How does a small antibody domain grip a surface crowded with charge? On this target, signal peptidase I from Actinomycetes (possibly just one domain of it), the site is a stretch of strands and loops where acidic and basic side chains mingle with nonpolar ones. A binder has to cover the nonpolar parts while compensating the charged groups for the water it displaces.

Target sequence: MSIAAGNAFEDGSPYRGWIVGNFIEPADNVRNSSDVEIKWGVHKAGEERAEWTTGETRTSIMFLISGHFVQKLPDREVELAKPGDYVMWGPGVLHAWQALEDSTMLTVRWGAS

Starting binder, a nanobody (VHH): QVQLQESGGGLVQPGGSLRLSCAASGFTVSGASMSWVRQAPGEGREWVSSIYRSGGSIYYADSVKGRFTIARDNVKNTLYLLMDSLKSDDTAVYYCAKAQSLIGSRVSPTYWGQGTQVTVSS

A model of the two together, with the target as the first chain:
Amino acid sequence: MSIAAGNAFEDGSPYRGWIVGNFIEPADNVRNSSDVEIKWGVHKAGEERAEWTTGETRTSIMFLISGHFVQKLPDREVELAKPGDYVMWGPGVLHAWQALEDSTMLTVRWGAS
Amino acid sequence: QVQLQESGGGLVQPGGSLRLSCAASGFTVSGASMSWVRQAPGEGREWVSSIYRSGGSIYYADSVKGRFTIARDNVKNTLYLLMDSLKSDDTAVYYCAKAQSLIGSRVSPTYWGQGTQVTVSS
Repeated sequence: MSIAAGNAFEDGSPYRGWIVGNFIEPADNVRNSSDVEIKWGVHKAGEERAEWTTGETRTSIMFLISGHFVQKLPDREVELAKPGDYVMWGPGVLHAWQALEDSTMLTVRWGAS
Repeated sequence: QVQLQESGGGLVQPGGSLRLSCAASGFTVSGASMSWVRQAPGEGREWVSSIYRSGGSIYYADSVKGRFTIARDNVKNTLYLLMDSLKSDDTAVYYCAKAQSLIGSRVSPTYWGQGTQVTVSS
């Protein structure tokens, strides 16, 4: 399948928000990729990750599409407040987050070894 | 201007307790994300714990989780690190930091104190 079109929220729902990755079925879907993963994240105000994410081997970038969102890193905080704000982090960087308002985020990650 | 001054370090036996203090001026600790970072002799800096402006969320490094407690006193404008069940591996200079803020293309610097020495030896 050389073309895919749809809605990121609806199409990501079976995959916890992920719309591109090697877990997408069927395997010949153009959304199936071993090179990159892409997530459409929808979060309610006050939603947070209470624990550090451990051991991600990929490089990640996360964009604010709408809302107000905070990426928490050891010894720093990155506030994403207007559409297009982003934060990028390399392999192994611990992180957590909190949505200050209803927020929609686009995450891209790549470079798994 | 932002200033941070740590105190409360000292020599303690394994299993002992200490409370570190970080007196802040030039900002309110309740309005900032704050961290404790430590540096052992001959090593790089190791993040210990943070309390975040956003929601007051608290996080600990795995090496100290369950033994250390971060807290703040808004009346005294002071950050604390309560250290229990201390081990020799906790020997380090402990620094208080006002965490770096990154908003789009604007970056505020990390502000550091001078540090306080904690030594755990039998």

All structures and binding outcomes here are computational predictions, and none has been measured. Residues are numbered sequentially along each chain, not by an antibody scheme.

### Round 1: position 99

Q: What is the expected binding outcome of A99M?

A: Probably improved binding, and the change is kept. In the binder's CDR3, Ala99 only grazes the target's Asp75 and Arg76, whereas methionine lies against both. Its long, flexible side chain likely fills space there without adding charge. The gain comes even though binder Ser54 loses its packing with target Val70 and its hydrogen bonds to Lys72 and Glu77.

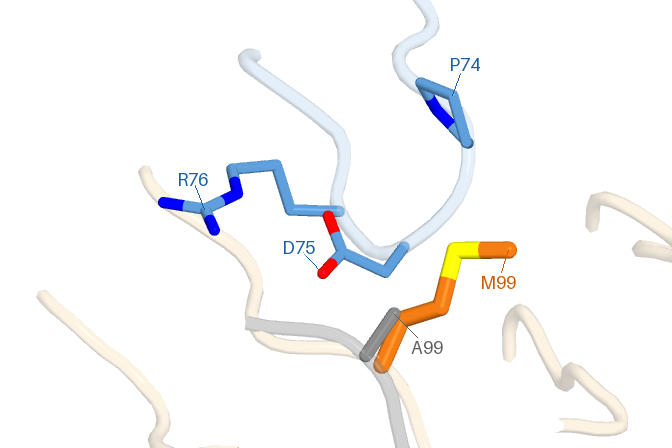
A99M, with the old side chain in gray, the new one in orange, and target Pro74, Asp75 and Arg76 in blue. Dashes in these pictures mark polar contacts in a single prediction; some don't hold up in repeat predictions, and the text doesn't count them.

### Round 2: position 52

Q: Can the Y52F variant out-bind the best design so far?

A: Yes, it is predicted to, and Phe52 is carried forward. In CDR2, the binder's Tyr52 rests on target Lys72 and hydrogen-bonds to the backbone of Leu73. Phenylalanine gives up that bond but packs against Glu77 as well as Lys72. The hydroxyl may not have been repaying the cost of its burial.

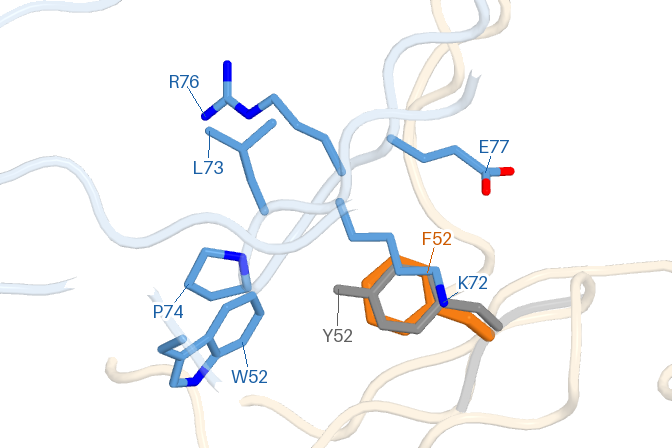
Y52F among target Trp52, Lys72, Leu73 and Glu77.

### Round 3: position 103

Q: Is the predicted effect of I103V on affinity positive, negative, or null?

A: Null, so Ile103 stays. Either side chain at this CDR3 position leans on the target's Glu79, which suggests that isoleucine's extra carbon adds little.

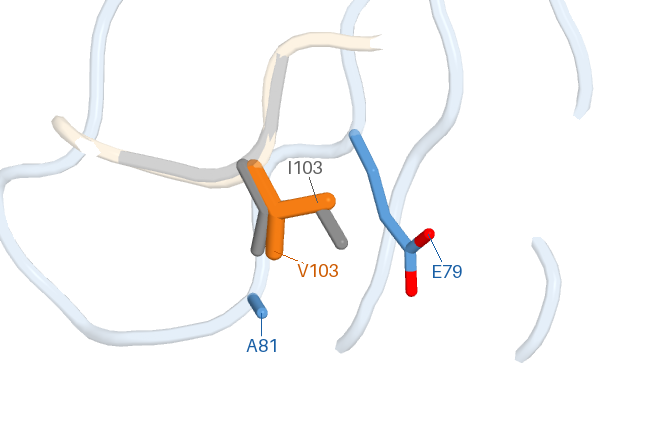
I103V beside target Glu79 and Ala81.

### Round 4: position 102

Q: Is this binder improved by L102V?

A: It appears not; predicted binding is about the same, and Leu102 stays. This CDR3 residue pairs its backbone with that of target Glu77 and Glu79 while touching Val78. Valine, well suited to strands, does likewise. A new hydrogen bond from the backbone of binder Gly55 to target Gln98 brings no evident benefit.

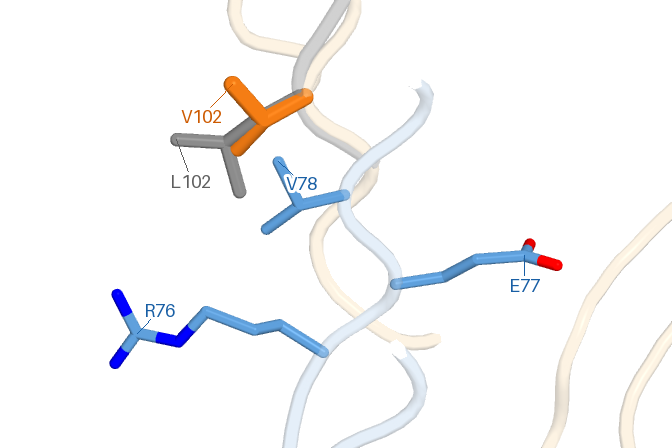
L102V alongside target Arg76, Glu77 and Val78.

### Round 5: position 99

Q: What is the expected binding outcome of M99D?

A: Probably greatly diminished binding, so Met99 is retained. Methionine sits against the target's Asp75 and Arg76, but the aspartate variant cannot be placed on the target reliably, leaving its contacts unknown. A carboxylate here would plausibly be both deprived of water and repelled by Asp75.

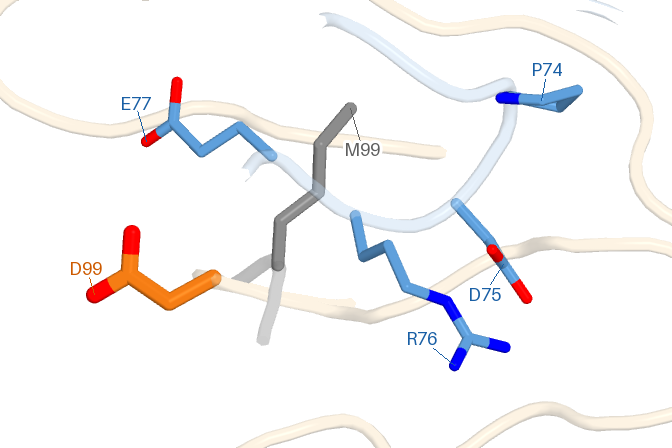
M99D, overlaid on the earlier design's pose, near target Pro74, Asp75, Arg76 and Glu77.

### Round 6: position 54

Q: Can the S54V variant out-bind the best design so far?

A: Yes, according to the prediction, and Val54 is adopted. Ser54 in the binder's CDR2 makes only glancing contact with target Lys72, Gln98 and Leu100. Valine settles against them, and its backbone hydrogen-bonds to Lys72. A larger, nonpolar side chain seems a better match for the leucine and the hydrocarbon stems of its polar neighbours.

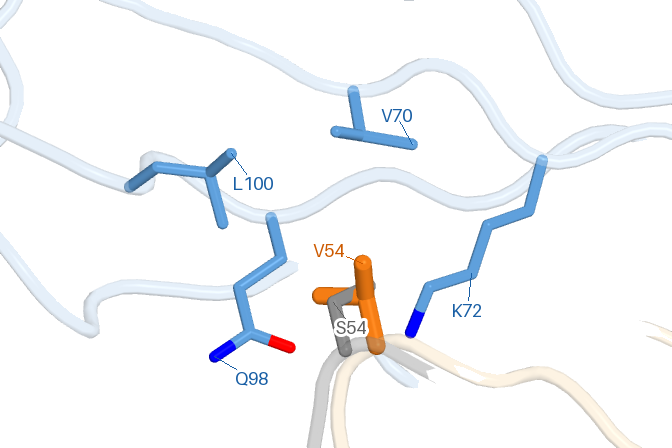
S54V facing target Val70, Lys72, Gln98 and Leu100.

### Round 7: position 59

Q: Is the computed effect of Y59N on affinity positive, negative, or null?

A: Strongly negative, and Tyr59 stays. This CDR2 tyrosine spreads across target Ala50, Trp52 and Ala96 and hydrogen-bonds to the Ala50 backbone. Asparagine reaches only the tryptophan, and binder Phe52 also slips off target Glu77. The asparagine does hydrogen-bond to that tryptophan, but this apparently cannot replace the coverage of a broad ring.

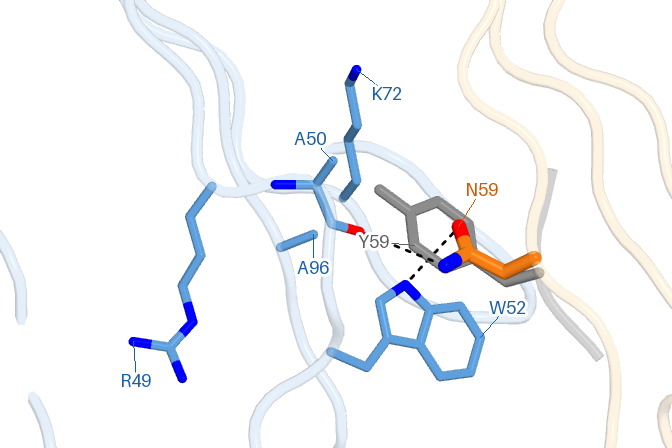
Y59N with target Ala50, Trp52, Lys72 and Ala96.

### Round 8: position 99

Q: Is this binder improved by M99I?

A: It appears not; predicted binding worsens, and Met99 remains. Isoleucine touches target Asp75 and Arg76 just as methionine does, and binder Ser35 even gains a hydrogen bond to the backbone of target Pro74. The contacts therefore do not explain the loss. Perhaps a side chain that branches near the backbone fits less comfortably than a flexible, unbranched one.

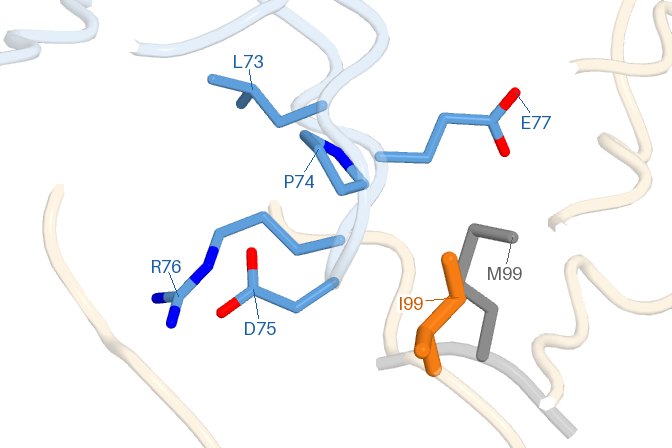
M99I next to the target segment from Leu73 to Glu77.

### Round 9: position 100

Q: What is the expected binding outcome of Q100P?

A: Probably diminished binding, so the change is dropped. The binder's Gln100, in CDR3, hydrogen-bonds to target Arg76 and pairs backbone to backbone with Glu77. Proline merely rests against Arg76, and binder Val54 loses touch with target Leu100. Proline has no backbone NH and restricts the shape of the chain, either of which could undo the pairing.

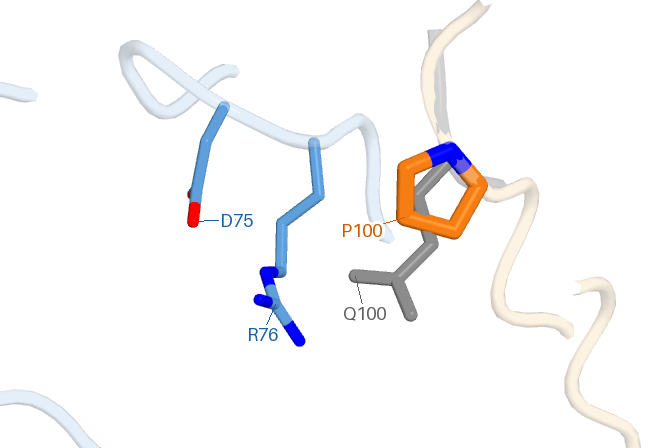
Q100P beside target Asp75 and Arg76.

### Round 10: positions 50 and 54

Q: Can the S50W/V54W variant out-bind the best design so far?

A: Yes, in the model it can, and both CDR2 changes are kept. Binder Trp50 preserves the serine's hydrogen bond to the backbone of target Pro74 and adds packing against that proline and target Trp52. Binder Trp54 keeps valine's contact with target Leu100 but trades Lys72 and Gln98 for Val70, Glu77 and Glu79, while its backbone hydrogen bond moves from Lys72 to Gln98.

The neighbours adjust too. The binder's framework Trp47 leaves target Trp52 and picks up Asp75, binder Ser57 gains a hydrogen bond to target Glu48, and binder Tyr59 bonds to the backbone of target Arg49 instead of Ala50. The large rings probably help by covering more surface, though neither can be credited alone because they arrive together.

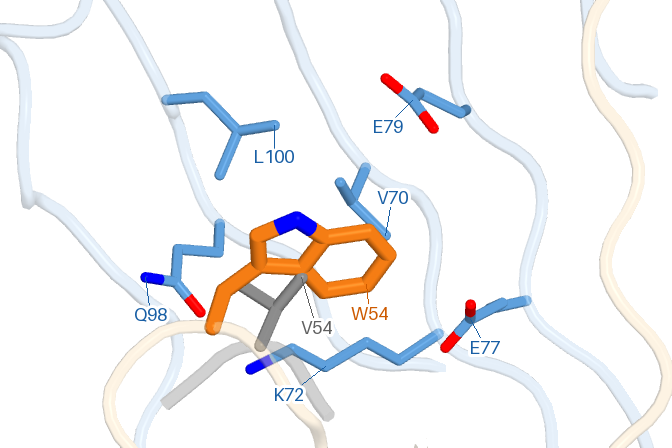
V54W among target Val70, Lys72, Glu77, Glu79, Gln98 and Leu100.

### Round 11: position 33

Q: Is the predicted effect of S33D on affinity positive, negative, or null?

A: Negative, so Ser33 is retained. This CDR1 serine hydrogen-bonds to the target's Glu77. Aspartate instead presses a negative charge against that glutamate, and binder Ser101 loses its own hydrogen bond to it. Repulsion between the carboxylates is the likely cause.

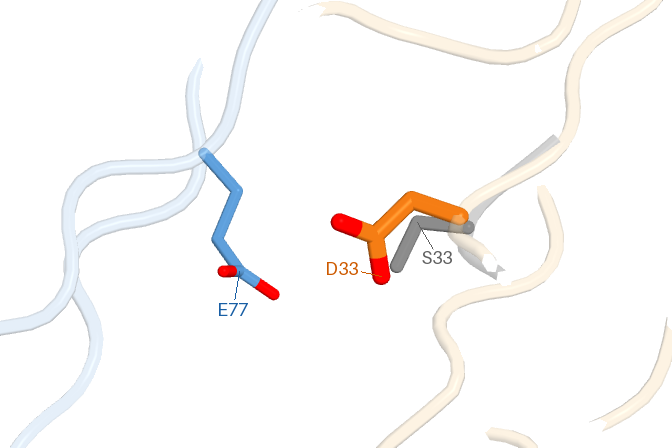
S33D opposite target Glu77.

### Round 12: position 102

Q: Is this binder improved by L102R?

A: It appears not; computed binding hardly moves, and Leu102 stays. Arginine gives up leucine's packing against target Arg76 and Val78 but maintains the backbone pairing with Glu77 and Glu79. Together with the valine result, this suggests that the main chain does most of the work here.

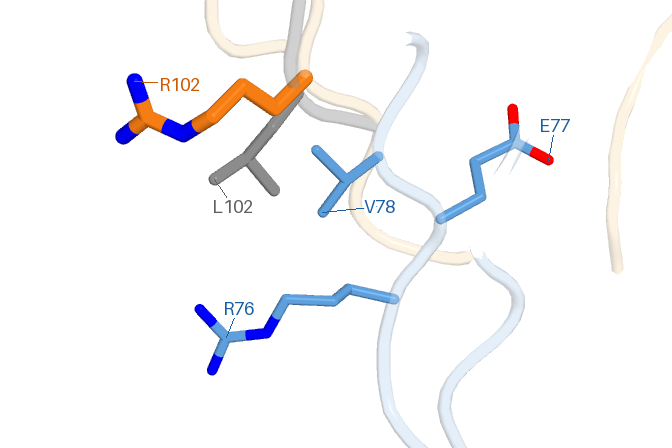
L102R near target Arg76, Glu77 and Val78.

### Round 13: position 103

Q: What is the expected binding outcome of I103V, now that the binder carries Trp50 and Trp54?

A: Probably unchanged binding, and Ile103 again stays. Isoleucine by now reaches the target's Ala81 as well as Glu79, while valine touches only Glu79. The contact with Ala81 appears dispensable.

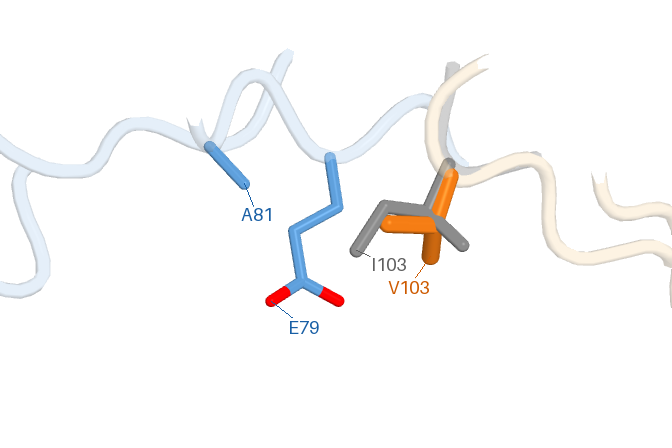
I103V with target Glu79 and Ala81.

### Round 14: position 102

Q: Can the L102F variant out-bind the best design so far?

A: No, the prediction is a tie, so Leu102 remains. Phenylalanine reproduces leucine's packing with target Arg76 and Val78 and its backbone bonds to Glu77 and Glu79. Binder Gln100 loses its hydrogen bond to target Arg76 at no apparent cost, hinting that the penalty for Q100P has more to do with the backbone.

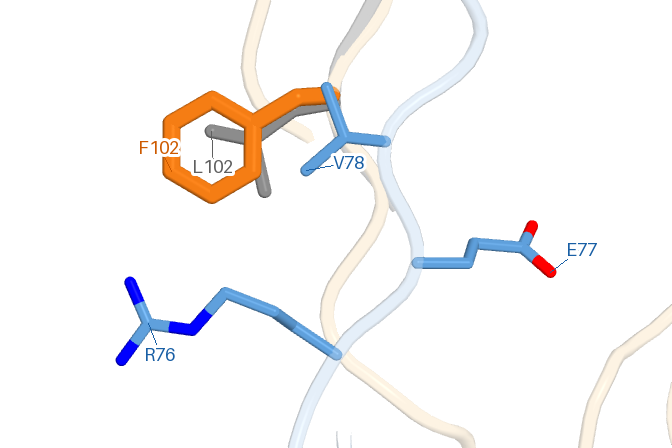
L102F alongside target Arg76, Glu77 and Val78.

### Round 15: position 53

Q: Is the modelled effect of R53D on affinity positive, negative, or null?

A: Negative by a wide margin, and Arg53 is retained. This CDR2 arginine forms salt bridges with target Glu77 and Glu79, whereas aspartate finds no lasting contact. Nearby, binder Tyr59 lets go of target Lys72, and the backbone hydrogen bond of binder Trp54 switches from target Gln98 to Lys72. Reversing the charge most likely turns attraction to the acidic strand into repulsion.

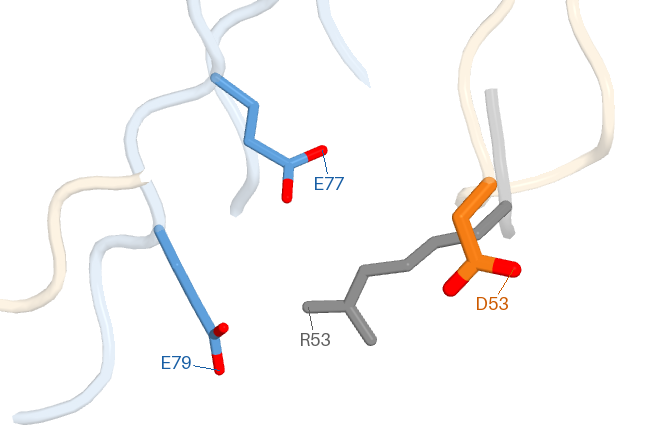
R53D facing target Glu77 and Glu79.

### Round 16: position 58

Q: Is this binder improved by I58V?

A: It appears not; predicted binding is essentially level, and Ile58 stays. Although the position lies in CDR2, neither side chain makes sustained contact with the target, which probably explains why trimming a carbon matters so little.

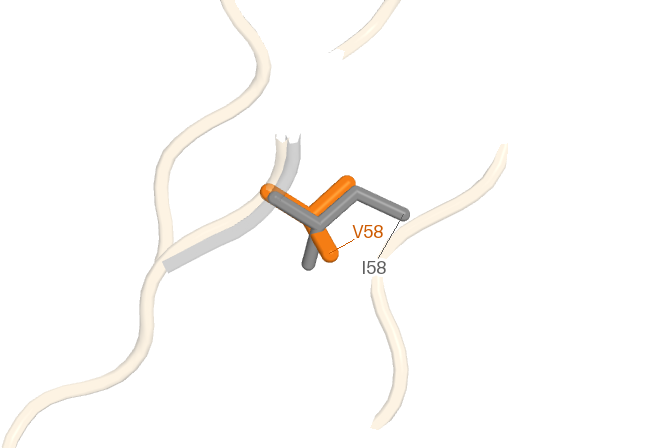
I58V, with no target residue close enough to be drawn.

### The best design overall

The best design is the one from round 10, which differs from the start by S50W/Y52F/S54W/A99M. It is predicted to bind far better than the starting nanobody, and its interface is modelled with confidence.

Final sequence: QVQLQESGGGLVQPGGSLRLSCAASGFTVSGASMSWVRQAPGEGREWVSWIFRWGGSIYYADSVKGRFTIARDNVKNTLYLLMDSLKSDDTAVYYCAKMQSLIGSRVSPTYWGQGTQVTVSS

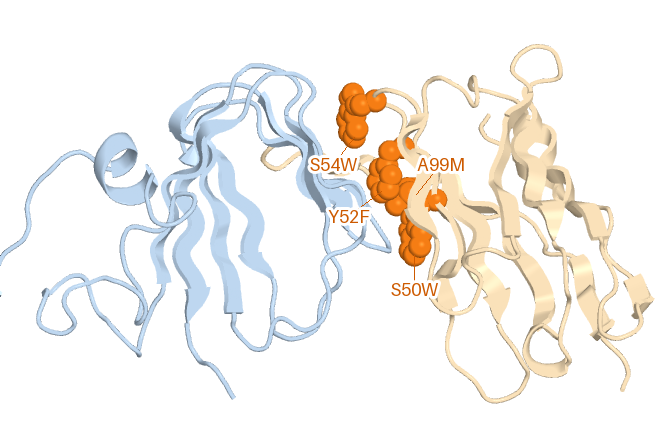
The whole final complex, with the target in pale blue, the binder in pale orange and the side chains that differ from the start as orange spheres.

### What this target wants

The predictions favor a binder that meets the target's Glu77 and Glu79 with positive charge and hydrogen-bond donors. On the binder, Arg53 supplies the charge, while Ser33 and Ser101 offer small, neutral partners for Glu77. They also favor a CDR3 backbone that pairs with this target strand through binder positions 100 and 102.

Around those polar contacts, the predictions favor broad packing. The binder does best with Tyr59 over target Ala50, Trp52 and Ala96, phenylalanine rather than tyrosine at position 52, and a flexible methionine at 99 against target Asp75 and Arg76. Tryptophans at binder positions 50 and 54, tested only as a pair, extend the coverage around target Pro74 and Val70.

Other binder positions are more forgiving: leucine, valine, arginine and phenylalanine fare alike at 102, as do isoleucine and valine at 58 and 103. The changes to avoid, according to the predictions, are aspartate at 33, 53 or 99 near the target's acids, isoleucine in place of Met99, a short polar residue such as asparagine in place of Tyr59, and proline at 100, where the backbone pairs with the target.